Interviewer: A glutamate stands out at this site, its charge set beside a strip of hydrophobic side chains. It belongs to our target, a thioredoxin family protein from Bacillus.

The target sequence is: MVVEEWQEIRTGDIMKHKELALFLFTPICGTCKLAEKMLTVIQELLPDFPIKKVNLNYTPELASEWEIQSVPCLLLFKHGVLIKKIFAFQSVDYLYKEIKYLCSTEE

The starting 86-residue minibinder is: GVDRAMADILRRFRRIGGDEVRQVISLYDFVEEAARRGELSREIRRRVVRKIKEILELAAVFMMPRLSREQRDEVSRLLRELAANQ

Predicted complex (target, then binder):
Amino acid sequence: MVVEEWQEIRTGDIMKHKELALFLFTPICGTCKLAEKMLTVIQELLPDFPIKKVNLNYTPELASEWEIQSVPCLLLFKHGVLIKKIFAFQSVDYLYKEIKYLCSTEE
Amino acid sequence: GVDRAMADILRRFRRIGGDEVRQVISLYDFVEEAARRGELSREIRRRVVRKIKEILELAAVFMMPRLSREQRDEVSRLLRELAANQ
């Protein structure tokens, strides 16, 4: 199972999902490959939860808009609203718990 | 859990250290605990453990430049043992 890459980010694409994670990376980021592999495990555990990846080199305006300080970065959205930015991929159980909490909350 | 060889490999990796390896060990512990509670099917557990082995190999690559020669030799032995753990 692989994380689908979005080539362009449109507001409508984010708004279409009740819950969504965006993984932000750049090609020269060495640790981003490890982070992506960890997300594939989460995708196996949560097959219905959408996780997409975005190359920030193609969307630099989003780094400014969302105040992205570094990559790898995981953004959690609920109904198009940015709920959380995660920069430290310290453990997959942390990422899993954050995603489960996102999915368990009502609007 | 059930895989004593994997648990031994991870314990020996943890002794060498590194944040990346620590992250993978935490993932393995999480998955094994969820499986013990009956929260994962055996098929899902098998697929996830296979991915964890791949992630551990990658994490070892990232730690290699920061290791002493003796530590690099030990990681190389552990990677061979990991590859042999079917």

How do they meet?

Designer: Binder helices 2 and 3 lie against the target helix carrying that glutamate, E44, and helix 2 also reaches the region around target V92. All structures and outcomes here come from computational prediction, with nothing measured.

Interviewer: K51, on binder helix 3, rests against target V41 and E44. Does K51W strengthen binding?

Designer: No, predicted binding gets weaker, so the starting design remains the current lead. No reliable pose emerges. The bulky indole may fit poorly here, and it removes a positive charge near target E44.

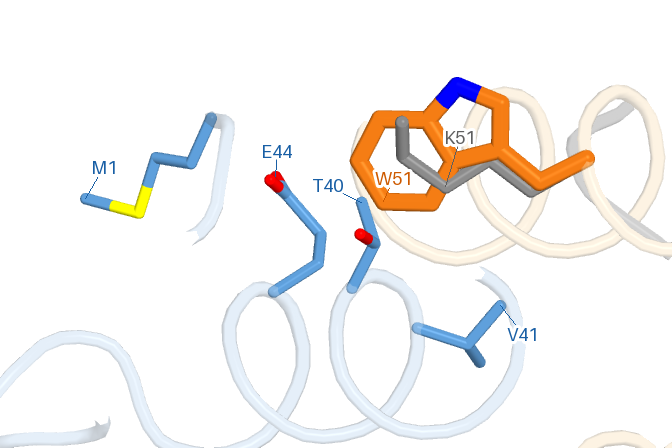
K51W is shown with the old side chain in gray, the new one in orange, and target M1, T40, V41 and E44 in blue. Throughout, dashed lines are the polar contacts of just the one model drawn; the text goes by what most predictions agree on, which may be fewer bonds.

Interviewer: Binder loop residue L40 touches target L45. On helix 3, V48 meets target E44, and L58 meets target K33, L34 and K37. Is L40W+V48T+L58I favourable or unfavourable?

Designer: Unfavourable, by prediction. The binder's placement becomes uncertain, and the three replacements cannot be judged separately.

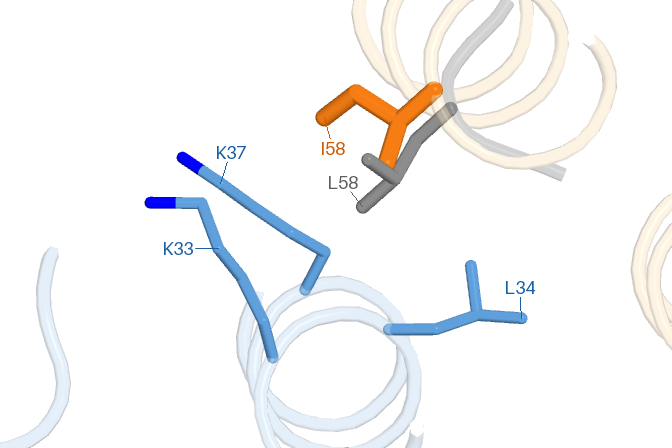
L58I is shown beside target K33, L34 and K37.

Interviewer: Is L58F alone, at that same leucine, a gain-of-affinity replacement?

Designer: Yes, predicted affinity improves greatly, and this becomes the current lead. F58 keeps the leucine's partners, perhaps covering target L34 and the lysines' hydrocarbon stems more fully. Elsewhere, binder L27 picks up target M38, while binder Q23 loses its hydrogen bond to the target's F89 backbone.

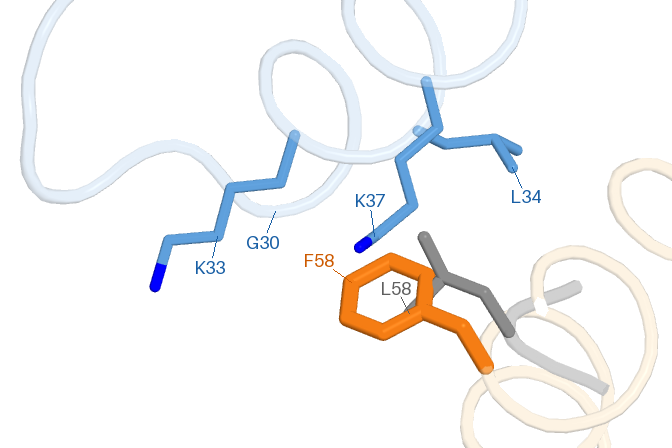
L58F is shown with target G30, K33, L34 and K37.

Interviewer: Binder D3, in a loop, and I25, on helix 2, have no consistent target contact, while I55 on helix 3 leans on target K37. Would D3S+I25V+I55A hurt binding?

Designer: Yes, it's predicted to hurt badly, leaving no dependable pose. Trimming two isoleucines could cost packing within the binder or against the target, but no single replacement can be blamed.

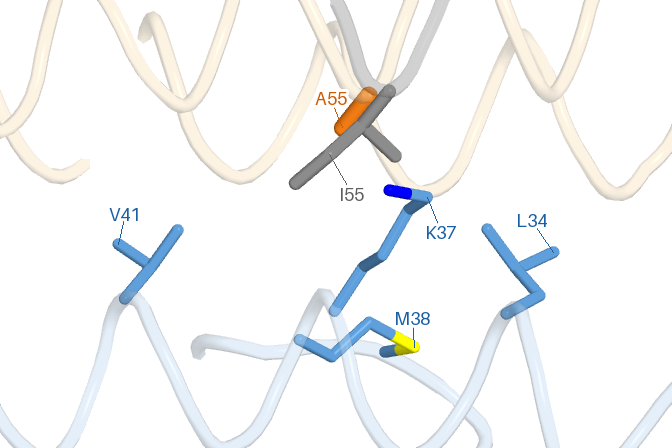
I55A is shown among target L34, K37, M38 and V41.

Interviewer: Binder K51 still lies against target V41 and E44. Does K51Y strengthen binding?

Designer: No, modelled binding gets much weaker, and the arrangement is unresolved. As with tryptophan, the ring may be hard to accommodate in these surroundings.

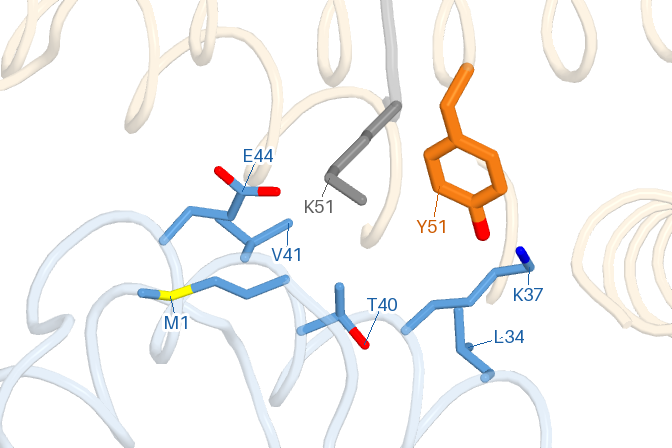
K51Y is shown with target M1, L34, K37, T40, V41 and E44.

Interviewer: On binder helix 2, L27 contacts target M38, V41 and V92, and F30 contacts target L45, V92, D93 and Y96. I52 on helix 3 grazes target V41. Is L27G+F30Y+I52R favourable or unfavourable?

Designer: Strongly unfavourable in the prediction, with no trustworthy placement. Glycine removes a hydrophobic side chain and tends to loosen helices, though the added hydroxyl or charge could also contribute.

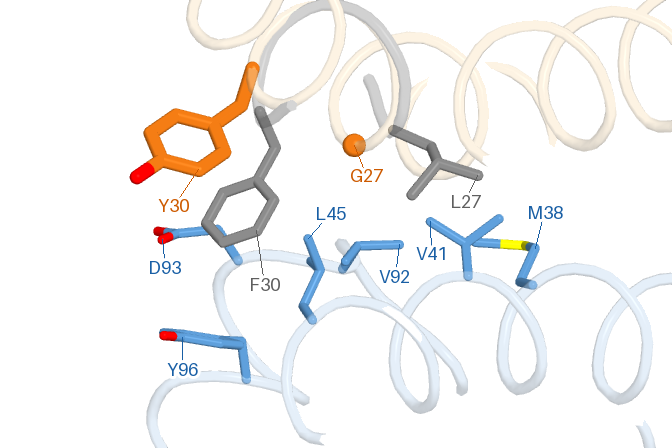
F30Y and L27G are laid onto the earlier design's pose, near target M38, V41, L45, V92, D93 and Y96.

Interviewer: Along binder helix 3, K51 meets target V41 and E44, I55 meets target K37, and F58 meets target K33, L34 and K37. Does K51Y+I55A+F58I gain affinity?

Designer: Yes, computed affinity improves, and all three carry into the current lead. Y51 lies against target T40, V41 and E44, hydrogen bonding to E44 and the M1 backbone. A55 retains target K37, and I58 touches target K33 and K37.

Binder Q23 and S26 gain hydrogen bonds to the target backbone at F89 and V92 respectively, and binder F30 reaches target V41. Binder L27 gives up target M38, and binder L40 eases off target L45. Since tyrosine alone fared poorly, I infer that smaller neighbours let it settle.

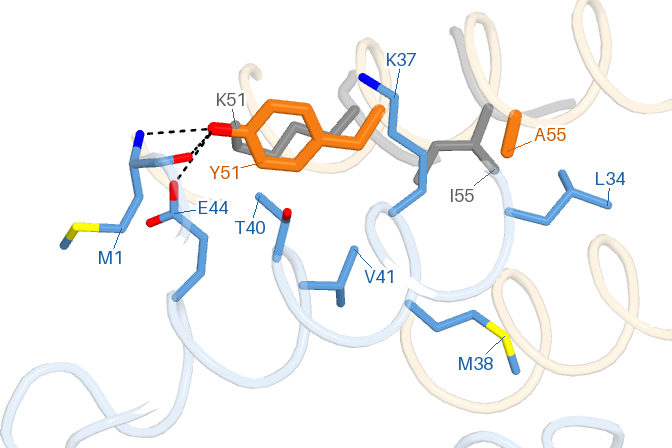
K51Y and I55A are shown with target M1, L34, K37, M38, T40, V41 and E44.

Interviewer: Binder loop residue L40 now only brushes target L45. Would L40I hurt?

Designer: Yes, it's predicted to hurt considerably, and no clear pose remains. So faint a contact doesn't explain that, though branching nearer the backbone might disturb the loop.

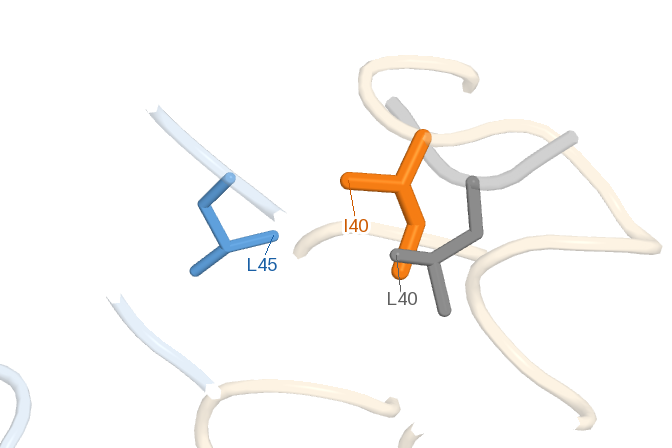
L40I is shown beside target L45.

Interviewer: Binder L27 touches target V41 and V92, binder V48 touches target V41 and E44, and binder Y51 bonds to target M1 and E44. Does L27I+V48T+Y51R strengthen binding?

Designer: No, binding is expected to be much weaker, and the new contacts are uncertain. Losing the tyrosine's fit is plausible, but inseparable from the other changes around target V41.

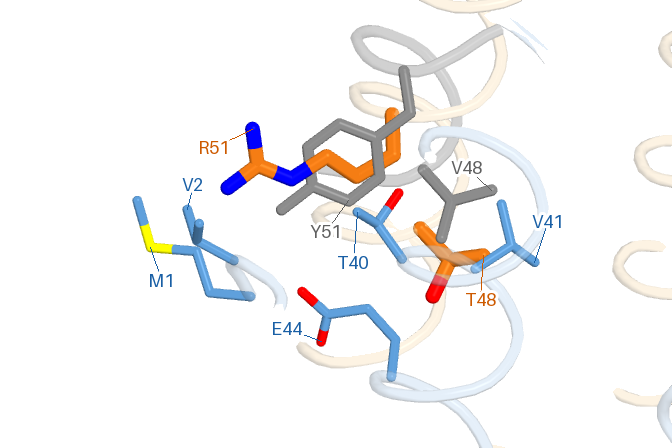
Y51R and V48T are shown with target M1, V2, T40, V41 and E44.

Interviewer: R22 on binder helix 2 has no regular partner on the target. Is R22L favourable or unfavourable?

Designer: Very unfavourable, as computed, with no settled pose. Interface contacts offer no explanation; the arginine might support the binder's own fold.

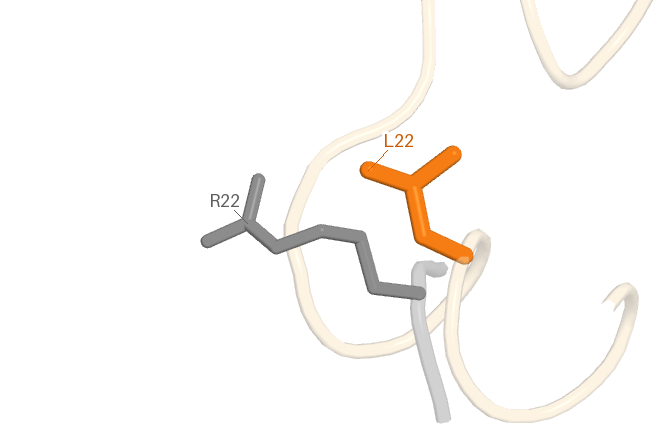
R22L is shown with no target residue close enough to draw.

Interviewer: F62 on binder helix 3 sits against target G30. Is F62I a gain-of-affinity replacement?

Designer: Yes, predicted affinity improves, and I62 joins the current lead. It touches both G30 and T31 of the target, suggesting that a compact, branched side chain suits this end of the target helix.

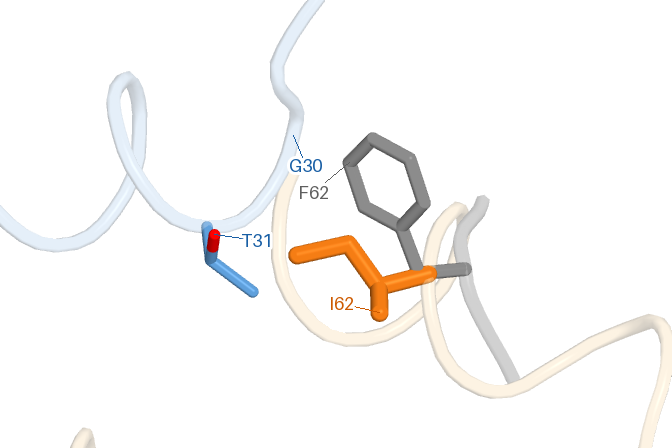
F62I is shown beside target G30 and T31.

Interviewer: On binder helix 3, I44 skims target E44, Y51 bonds to target M1 and E44, and E54 forms a salt bridge with target K37. Would I44L+Y51H+E54K hurt?

Designer: Yes, it's predicted to hurt. L44 rests on target E44. H51 keeps target T40 and the E44 hydrogen bond but loses M1 and V41. K54 still touches target K37, without the salt bridge. Histidine's shorter reach and the paired positive charges could both matter.

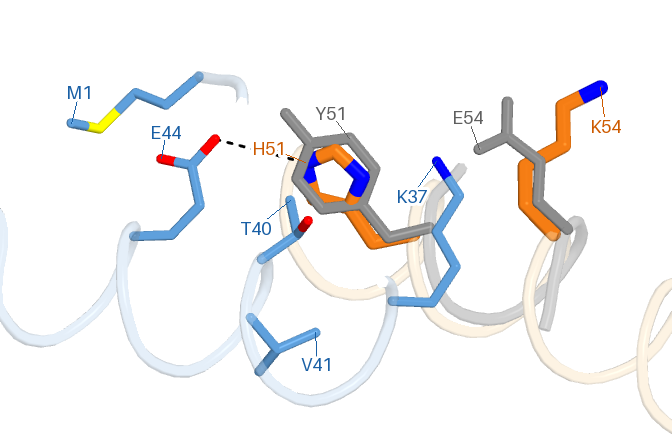
Y51H and E54K are shown with target M1, K37, T40, V41 and E44.

Interviewer: A55 on binder helix 3 tucks against target K37. Does A55N strengthen binding?

Designer: No, predicted binding weakens sharply, and the binder cannot be placed reliably. With binder Y51 nearby, there may be little room for a larger, polar side chain.

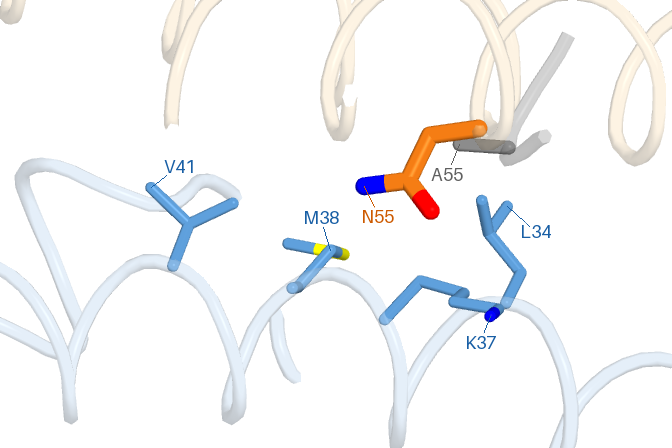
A55N is shown among target L34, K37, M38 and V41.

Interviewer: R47 on binder helix 3 makes a salt bridge with target E44. Is R47M favourable or unfavourable?

Designer: Unfavourable, as modelled. Methionine still touches the glutamate but cannot pair with its charge, which probably accounts for the loss.

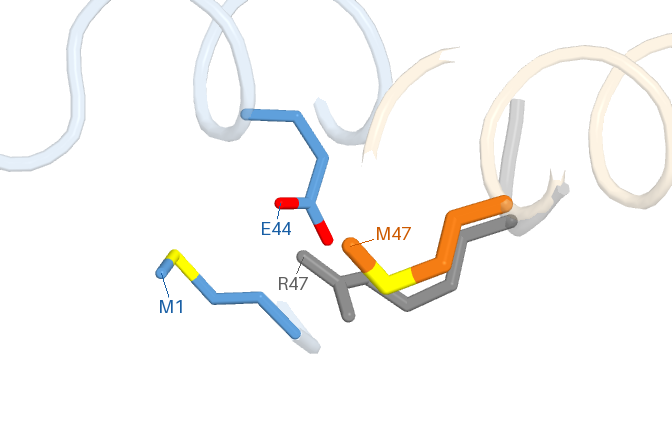
R47M is shown beside target M1 and E44.

Interviewer: V24 on binder helix 2 makes only glancing contact with target L34. Is V24L a gain-of-affinity replacement?

Designer: No, it greatly reduces predicted affinity and yields no convincing pose. That light contact says little about why; leucine might crowd the binder's own helices.

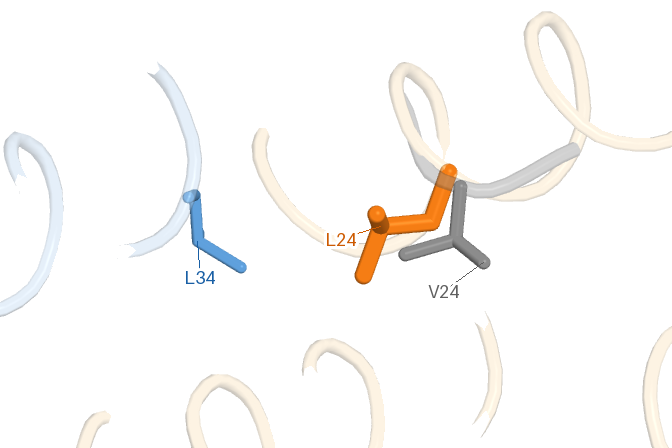
V24L is shown beside target L34.

Interviewer: Binder E39, in a loop, just reaches target L45, and A59 on helix 3 just reaches target L34. Binder Y51 retains target M1, T40, V41 and E44. Would E39D+Y51M+A59N hurt?

Designer: Yes, it's predicted to hurt severely, with the placement left in doubt. Methionine lacks tyrosine's hydrogen-bonding hydroxyl, though the other replacements may share responsibility.

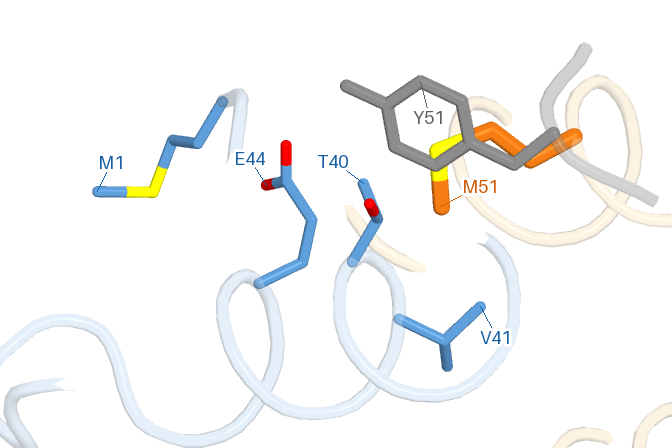
Y51M is shown with target M1, T40, V41 and E44.

Interviewer: Binder E54 lies along target K37 and pairs with its charge. Does E54Y strengthen binding?

Designer: No, computed binding gets much weaker. Tyrosine still touches target K37, and binder L40 regains target L45, but the salt bridge is gone. Packing alone apparently cannot replace it.

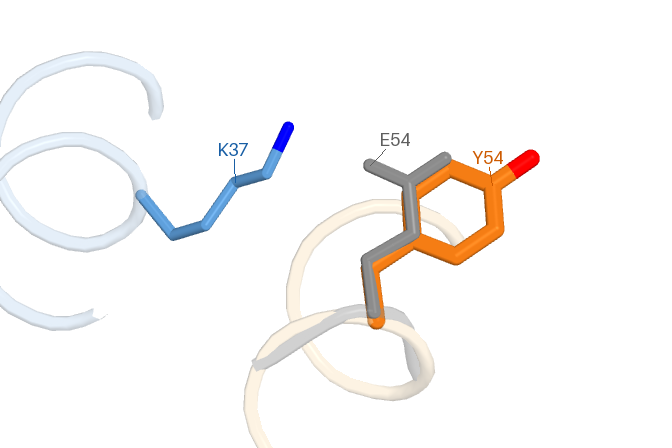
E54Y is shown beside target K37.

Interviewer: L27 on binder helix 2 nestles against target V41 and V92. Is L27Q favourable or unfavourable?

Designer: Strongly unfavourable, by prediction. Q27 touches target M38 and V92 but loses V41. Binder Q23 and S26 lose their hydrogen bonds to the target backbone, Q23 picks up target M38, and binder F30 trades target V41 for D93. A polar amide in this hydrophobic patch seems to shift helix 2.

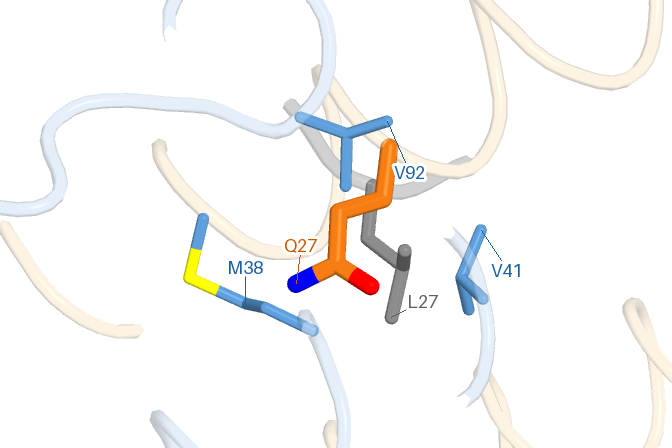
L27Q is shown with target M38, V41 and V92.

Interviewer: Which design comes out best overall?

Designer: The one carrying K51Y+I55A+L58I+F62I relative to the start. It is predicted to bind far better than the starting design, with a confidently modelled interface.

Its sequence is: GVDRAMADILRRFRRIGGDEVRQVISLYDFVEEAARRGELSREIRRRVVRYIKEALEIAAVIMMPRLSREQRDEVSRLLRELAANQ

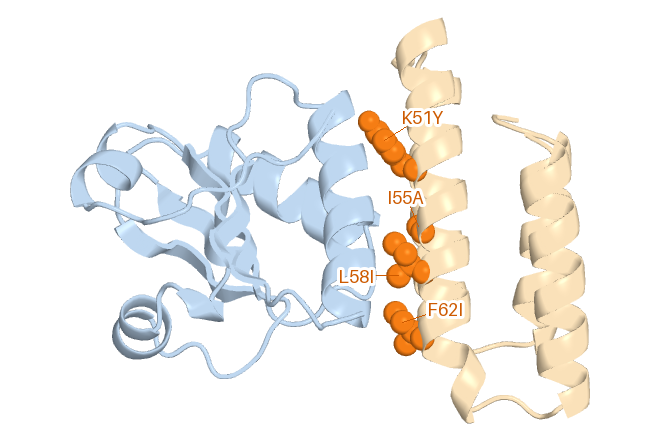
The whole final complex shows the target in pale blue and the binder in pale orange, with side chains that differ from the start as orange spheres.

Interviewer: What does this target want from a binder?

Designer: The predictions favour a hydrophobic centre bordered by specific polar contacts. Binder L27, F30 and V48 together cover target V41, L45, V92 and Y96, with the clearest evidence for keeping position 27 nonpolar. Binder Q23 and S26 hydrogen bond to the target backbone. Two charge pairs are each supported by a single replacement: binder R47 with target E44, and binder E54 with target K37.

On binder helix 3, they favour tyrosine at 51 in the company of a small A55 and I58. Each of those replacements also appears in a losing design, so they are best treated as a set. Phenylalanine at 58 helps in the starting background, and isoleucine at 62 improves on phenylalanine beside target G30 and T31.

The predictions argue against polar amides at binder positions 27 and 55, breaking either salt bridge, and putting a large ring at 51 without adjusting its neighbours. They also favour keeping binder R22, V24 and L40, where replacements are costly despite little or no contact with the target.